# Mutating a minibinder against a DUF3597 protein

The target is a DUF3597 domain-containing protein from Pseudomonadota.

Target sequence: MASVMDQCVAECGQSLNWRASIVDTMKALGIDSSLDHRKQLAQELKYTGDMNDSASMNVWLHAQLMTALAVNGGKLPANLA

Starting binder: SRRAAARRAFRVLFALMRLAFRSAVEKGRSSRKLIRTFRRLVALLAPGLSEPLRRIIERGAERIERLIRRGSLESLREAFRELDRLERALQ

Backbone model:
């Protein structure tokens, strides 16, 4: 099965590295990837870290999305595990 | 279990979609990419759910898609409410 994320990236027309970046993952999905939106997503997913440490928050958010996308036939990239 | 993992994954999907739908309600419009994204992610995740939960989620997703496609502010607000209903069903 072709990856859902690869299909989304192909439609975007941008060179997006969704495997390495929460911002690129959200862009590939067509979702506003601003800091405010990432903070809202973190709240929805019950992130307990410091939202002002955006690098740590971004890594955590990206891991949540990659885990979810791997459930039914996708594989997480080795560098995200 | 596979079923528990699918339920967790749908919760992540629904959080993403609530964020996207909230923005669409504020702007009074939807996008074709949002509709395609939602459809693809449901298709990816739904086979991991047990019957009858899968049927509930798939029927709800079809209704949400129709509402987003209509694109009116009222339809988008209704799609948001339907998304909340589906998330409660996953509990």
């Amino acid at each position: 099965m072709a990856s859902v994320m690869d299909q989304c990236v192909a439609e975007c027309g941008q060179s997006l590295n969704w495997r390495a970046s929460i911002v690129d993952t959200m862009k590939a999905l067509g979702i506003d990837s601003s800091l405010d939106h990432r903070k809202q997503l973190a709240q929805e997913l019950k992130y307990t870290g410091d939202m002002n440490d955006s690098a740590s928050m971004n890594v955590w958010l990206h891991a949540q999305l990659m885990t979810a996308l791997a459930v039914n036939g996708g594989k997480l990239p080795a560098n995200l595990a | 279990s596979r079923r528990a993992a699918a339920r967790r994954a749908f919760r992540v999907l629904f959080a993403l979609m609530r964020l996207a739908f909230r923005s669409a309600v504020e702007k009074g419009r939807s996008s074709r990419k949002l509709i395609r994204t939602f459809r693809r992610l449901v298709a990816l995740l739904a086979p991991g759910l047990s019957e009858p939960l899968r049927r509930i989620i798939e029927r709800g997703a079809e209704r949400i898609e129709r509402l987003i496609r209509r694109g009116s502010l009222e339809s988008l607000r209704e799609a948001f409410r339907e998304l909340d209903r589906l998330e409660r069903a996953l509990q």

Every structure and binding effect described here is predicted by computation, and none is measured at the bench.

## The contact faces of helices 1 and 2

The first candidate is p.Thr37Tyr + p.Arg40Asn, and predicted binding worsens sharply against the template, meaning the best design so far. On binder helix 2, Tyr37 lies against target Leu29 and Ile31 but lacks threonine's hydrogen bond to the target backbone. Binder Asn40 touches target Val4, giving up arginine's hydrogen bond to target Gln7 and salt bridge with target Glu11. A short, neutral amide probably cannot replace arginine's reach and charge, though either mutation could be responsible. Neither is kept.

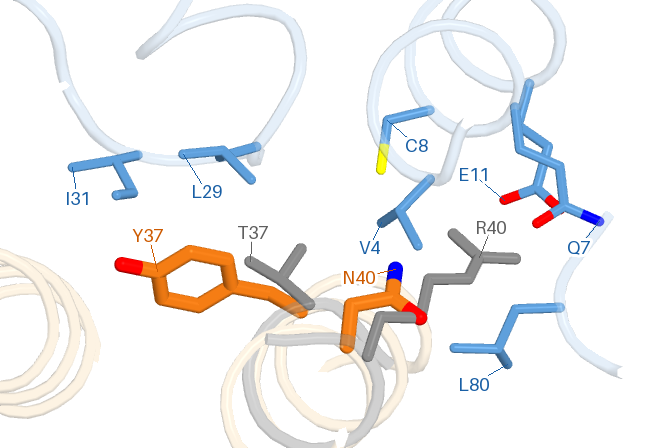
The site of p.Thr37Tyr + p.Arg40Asn, with old side chains gray, new ones orange, and target residues, including Gln7, Glu11, Leu29 and Ile31, blue. Here and below, any dashes link polar atoms that lie close in one sampled model; a bond that most other predictions lack is treated as absent in the text.

With p.Ala15Met + p.Leu45Phe, predicted binding goes down. Binder Met15 adds target Glu44 to alanine's contact with target Leu45, while binder Phe45 leaves target Val71 for Ala68, Leu69 and Asn72. However, the binder shifts, and helix 1 loses contacts, including the salt bridge from its Arg18 to target Glu44. The extra bulk may buy local contact at the expense of overall fit. The template stands.

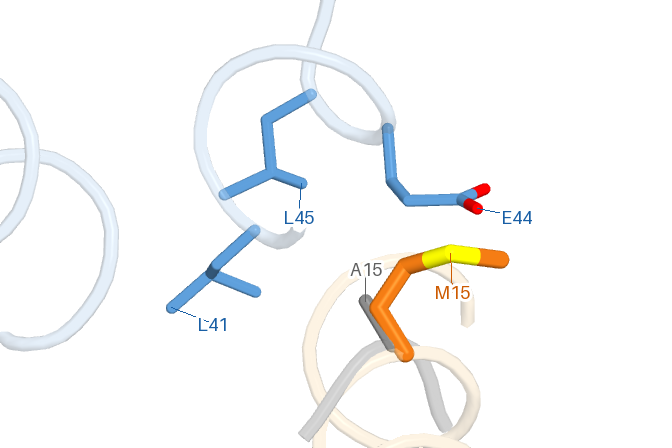
The p.Ala15Met mutation beside target Leu41, Glu44 and Leu45.

Placing p.Leu19Asp + p.Thr37Asp in the template shifts predicted binding very unfavorably. Binder Leu19 normally rests against target Ile31, His37 and Gln40, and binder Thr37 against target Leu29. The candidate cannot be placed reliably, so its contacts are unknown. Stripping water from two carboxylates beside these largely nonpolar groups would plausibly be costly. Both mutations are dropped.

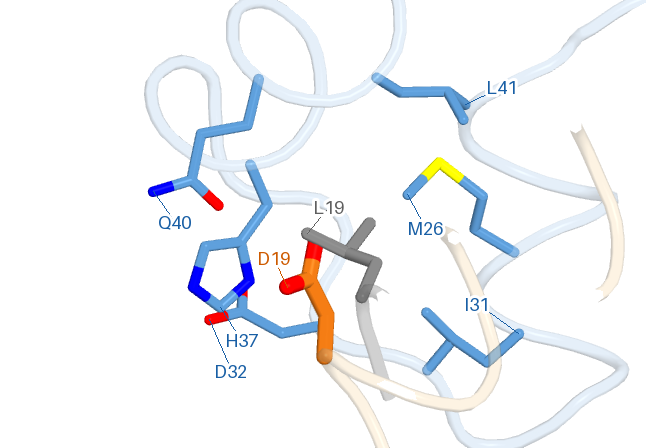
The p.Leu19Asp mutation with target residues including Ile31, Asp32, His37 and Gln40.

The pair p.Ala15Asp + p.Arg18Trp is predicted to strongly disfavor complex formation. In the template, binder Ala15 touches target Leu45 and binder Arg18 pairs with target Glu44. Again no dependable arrangement emerges. Removing a positive partner while adding a negative charge near that glutamate could explain the loss, and the pair is discarded.

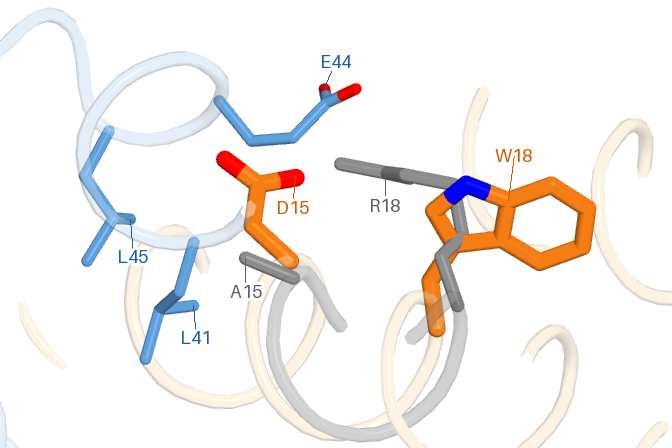
The site of p.Ala15Asp + p.Arg18Trp, with target Leu41, Glu44 and Leu45.

Next comes p.Leu19Ala + p.Glu62Arg, and computed affinity worsens. Binder Ala19 only grazes target His37 and Gln40 and loses target Ile31, while position 62, on binder helix 3, makes no lasting contact in either form. Binder Ser23 gains hydrogen bonds to target Asp32 and His37, but binder Arg22 loses one to target Gln40. The missing leucine bulk is the likelier cause, although it is not tested alone. The template is unchanged.

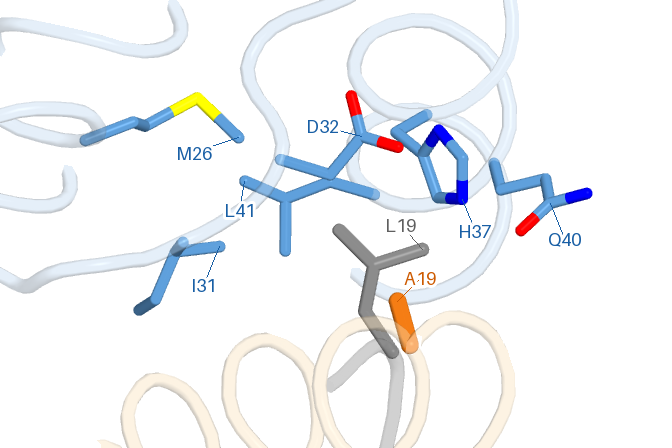
The p.Leu19Ala mutation with target residues including Ile31, His37 and Gln40.

Against the template, p.Ala5Val + p.Arg40Glu is predicted to make a poorer binder. Binder Val5 firms up a marginal contact with target Val71. Binder Glu40 touches target Val4 but loses arginine's links to target Gln7 and Glu11. Both candidates lacking Arg40 fare badly, which suggests that a long, positive side chain suits this acidic neighborhood. Neither mutation is retained.

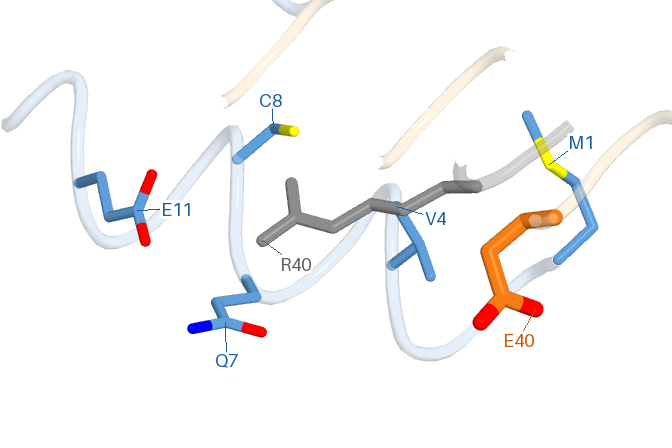
The p.Arg40Glu mutation with target residues including Val4, Gln7 and Glu11.

## The flanks of helix 1 and the ends of helix 2

For p.Arg11Lys + p.Gln91Asn, predicted binding holds about level. Both changes are conservative, and neither binder position engages the target consistently before or after. A new contact between binder Leu44 and target Lys75 brings no evident benefit, so the template stays.

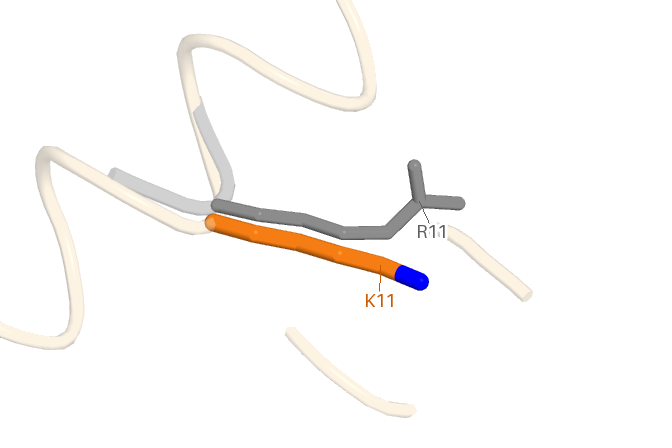
The p.Arg11Lys mutation, with no target residue near enough to draw.

With p.Leu13Phe + p.Arg32Glu, predicted binding goes up. On binder helix 1, Leu13 has no stable target contact, whereas Phe13 reaches target Ala68, Leu69 and Asn72. Binder position 32 has no persistent partner either way. The binder repositions, bringing its Thr37 against target Ile31 and its Arg40 to target Cys8 and the backbone of target Ala28. Some binder Lys33 contacts disappear, as does the salt bridge from binder Arg36 to target Glu11.

An aromatic ring covering a mostly nonpolar patch is an appealing explanation, but the charge reversal may contribute too. Both mutations enter the template.

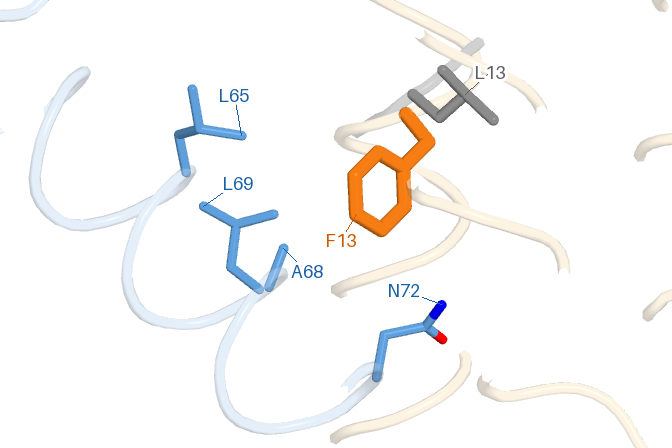
The p.Leu13Phe mutation beside target Leu65, Ala68, Leu69 and Asn72.

Placing p.Arg8Gln + p.Ala43Arg in this new template shifts modelled binding unfavorably. Binder Ala43 touches target Val4, but Arg43 finds no steady partner here, and binder position 8 has none before or after. The binder moves, separating its Phe13 from target Asn72 and its Leu19 and Thr37 from target Ile31. That lost packing may explain the decline, without showing which mutation causes it. The pair is dropped.

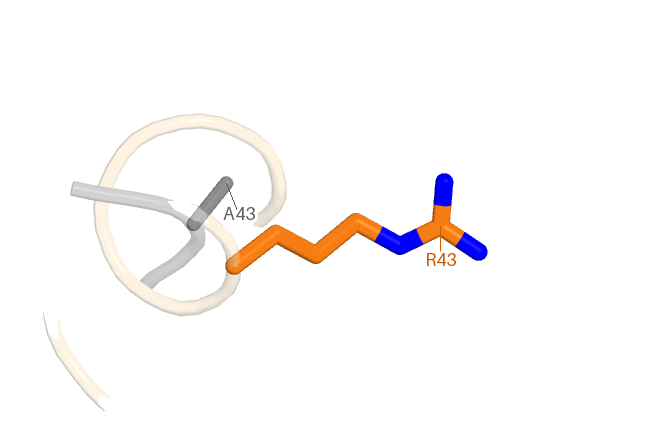
The p.Ala43Arg mutation, with the old binder overlaid on the new pose and no target residue close enough to draw.

The pair p.Ala43Arg + p.Pro47Ser is expected to disfavor complex formation greatly. Binder Arg43 again loses alanine's contact with target Val4, and binder Ser47 trades proline's packing against target Met1 for a hydrogen bond to target Asn72. Binder Phe13, Leu19 and Thr37 lose the same contacts as in the previous candidate. One new hydrogen bond apparently cannot repay these losses, and the template stands.

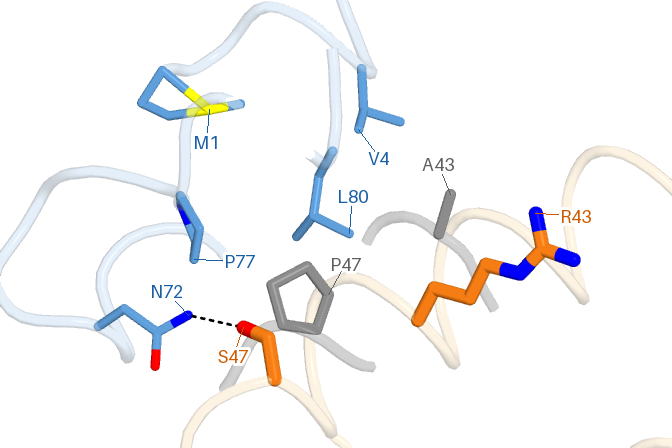
The site of p.Ala43Arg + p.Pro47Ser, with target residues including Met1, Val4 and Asn72.

Next is p.Arg8Gln + p.Glu58Ala, and computed affinity is roughly maintained. Binder Gln8 gains a hydrogen bond to target Gln64, while position 58 on binder helix 3 remains unengaged. Polar groups also bond well to water, which may be why the new link adds little. Neither mutation is adopted.

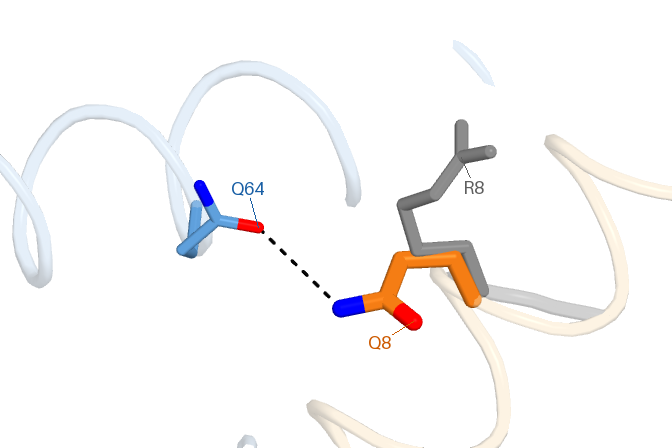
The p.Arg8Gln mutation beside target Gln64.

Against the template, p.Arg11Lys + p.Gly48Asp is predicted to leave binding essentially unchanged. In this template, binder Arg11 lies against target Leu45 but near the like charge of target Lys46. Binder Lys11 merely brushes target Glu44 and Leu45, and binder Asp48 loses glycine's faint contact with target Asn72. Elsewhere, binder Arg8 gains hydrogen bonds and binder Leu45 loses one. These edge positions seem tolerant, and the template stays.

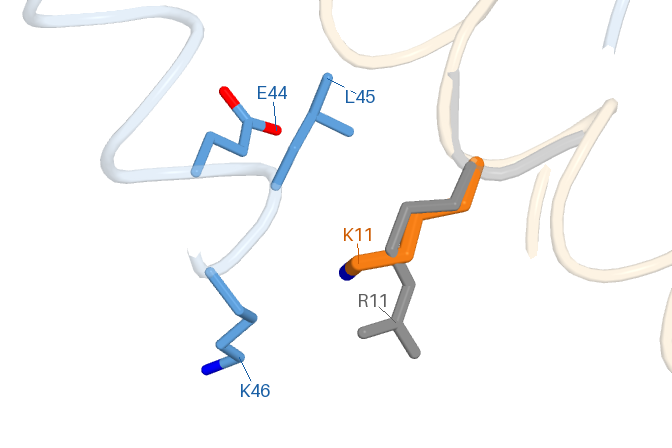
The p.Arg11Lys mutation beside target Glu44, Leu45 and Lys46.

## Helix 2 and the loop leading into it

For p.Arg29Thr + p.Leu41Val, predicted binding worsens sharply. In the binder's loop, Arg29 forms a salt bridge with target Asp32, and on helix 2, binder Leu41 meets target Leu29. Neither shorter replacement keeps a regular contact, and the binder shifts, losing packing on target Ile31 and Asn72. Reach probably matters at one or both positions, so far as a paired change can show. Both mutations are discarded.

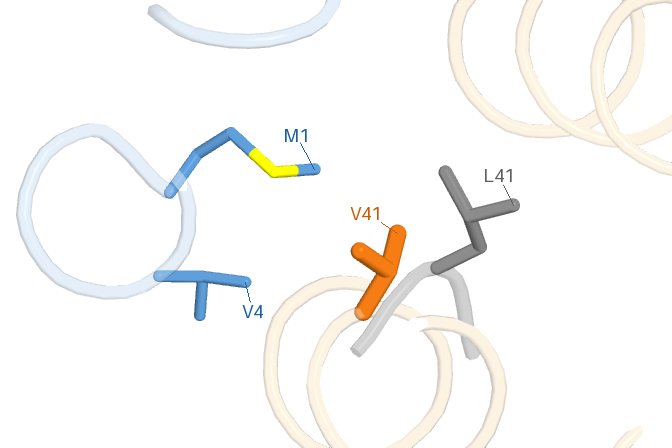
The p.Leu41Val mutation with target Met1 and Val4, the old binder overlaid on the new pose.

With p.Arg18Met + p.Leu44Tyr, predicted binding falls steeply. Neutral binder Met18 loses the salt bridge to target Glu44. Binder Leu44 nestles among target Val4, Met5 and Leu69; Tyr44 keeps only the first of these, while touching target Met1 and Asn72 and hydrogen bonding to the former's backbone. The binder moves, and its Phe13 and Ala15 lose contacts. The missing charge, the bulky phenol or both may be responsible, and neither mutation is kept.

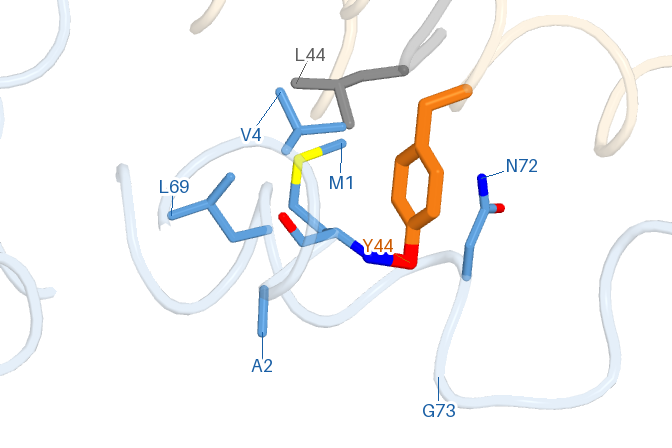
The p.Leu44Tyr mutation with target residues including Met1, Val4, Leu69 and Asn72, the old binder overlaid on the new pose.

Placing p.Ala6Lys + p.Ala43Arg in the template shifts predicted binding favorably. Binder Lys6, like alanine, only skims target Val71. Binder Arg43 now keeps the contact with target Val4 and adds a hydrogen bond to target Gln7, while binder Arg8 gains one to target Gln64. Arginine's hydrocarbon stem and polar tip plausibly suit this mixed surface. Yet the same mutation appears in two poorer candidates, so its value seems to depend on context, and the contacts do not explain the role of Lys6. Both mutations join the template.

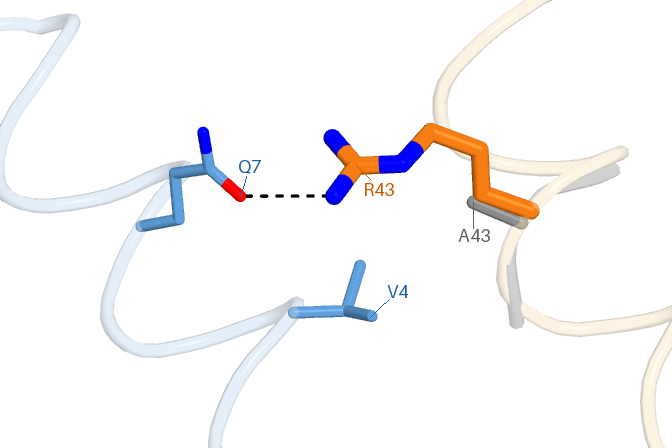
The p.Ala43Arg mutation beside target Val4 and Gln7.

The pair p.Phe10Tyr + p.Thr37Val is predicted to leave complex formation largely unaffected. Either ring at binder position 10 scarcely reaches target Asn72. Binder Val37 loses threonine's hydrogen bonds to the backbone of target Leu29 and Gly30 but sits against target Gly30 and Ile31. Valine resembles threonine in shape, so a compact fit may matter more here than the hydroxyl. The template stays.

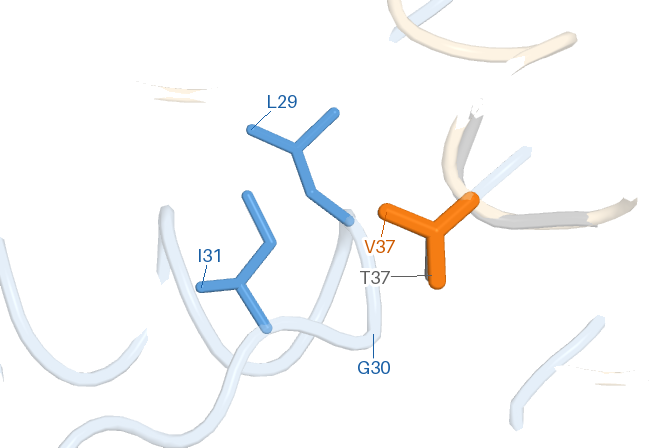
The p.Thr37Val mutation beside target Leu29, Gly30 and Ile31.

## The whole interface

The best design carries p.Ala6Lys + p.Leu13Phe + p.Arg32Glu + p.Ala43Arg. It is predicted to bind far better than the starting binder, with a confidently modelled interface.

Final sequence: SRRAAKRRAFRVFFALMRLAFRSAVEKGRSSEKLIRTFRRLVRLLAPGLSEPLRRIIERGAERIERLIRRGSLESLREAFRELDRLERALQ

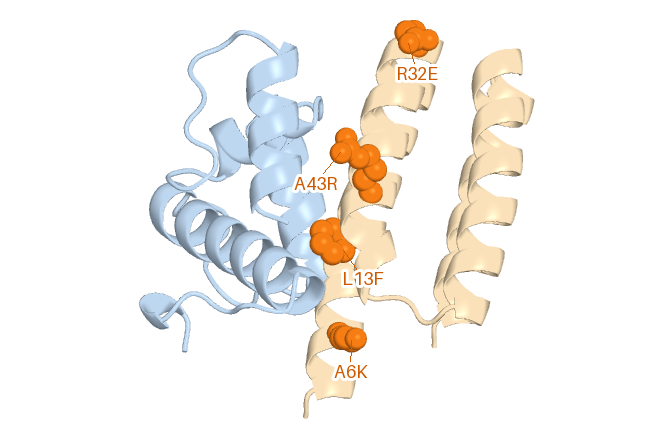
The final complex, with the target pale blue, the binder pale orange and side chains that differ from the start as orange spheres.

The predictions favor a nonpolar face spanning two binder helices. On helix 1, Ala9, Val12 and an aromatic Phe13 cover the surface around target Ala68, a small Ala15 meets target Leu45, and Leu16 and Leu19 reach target Ile31. On helix 2, they favor a compact threonine or valine at 37, leucines at 41 and 44, and Pro47 against target Met1.

Around that face, they favor long, positive side chains: binder Arg18, Arg29 and Arg40 pair with target Glu44, Asp32 and Glu11, respectively. Binder Arg43 appears useful when it can reach target Val4 and Gln7.

Because the mutations come in pairs, each preference is an inference. Taken together, the predictions argue against acidic residues at binder positions 15, 19, 37 and 40, against shortening the contacting leucines or removing the salt bridges, and against extra bulk at 15, 37, 44 or 45. They favor added contacts that preserve the central packing.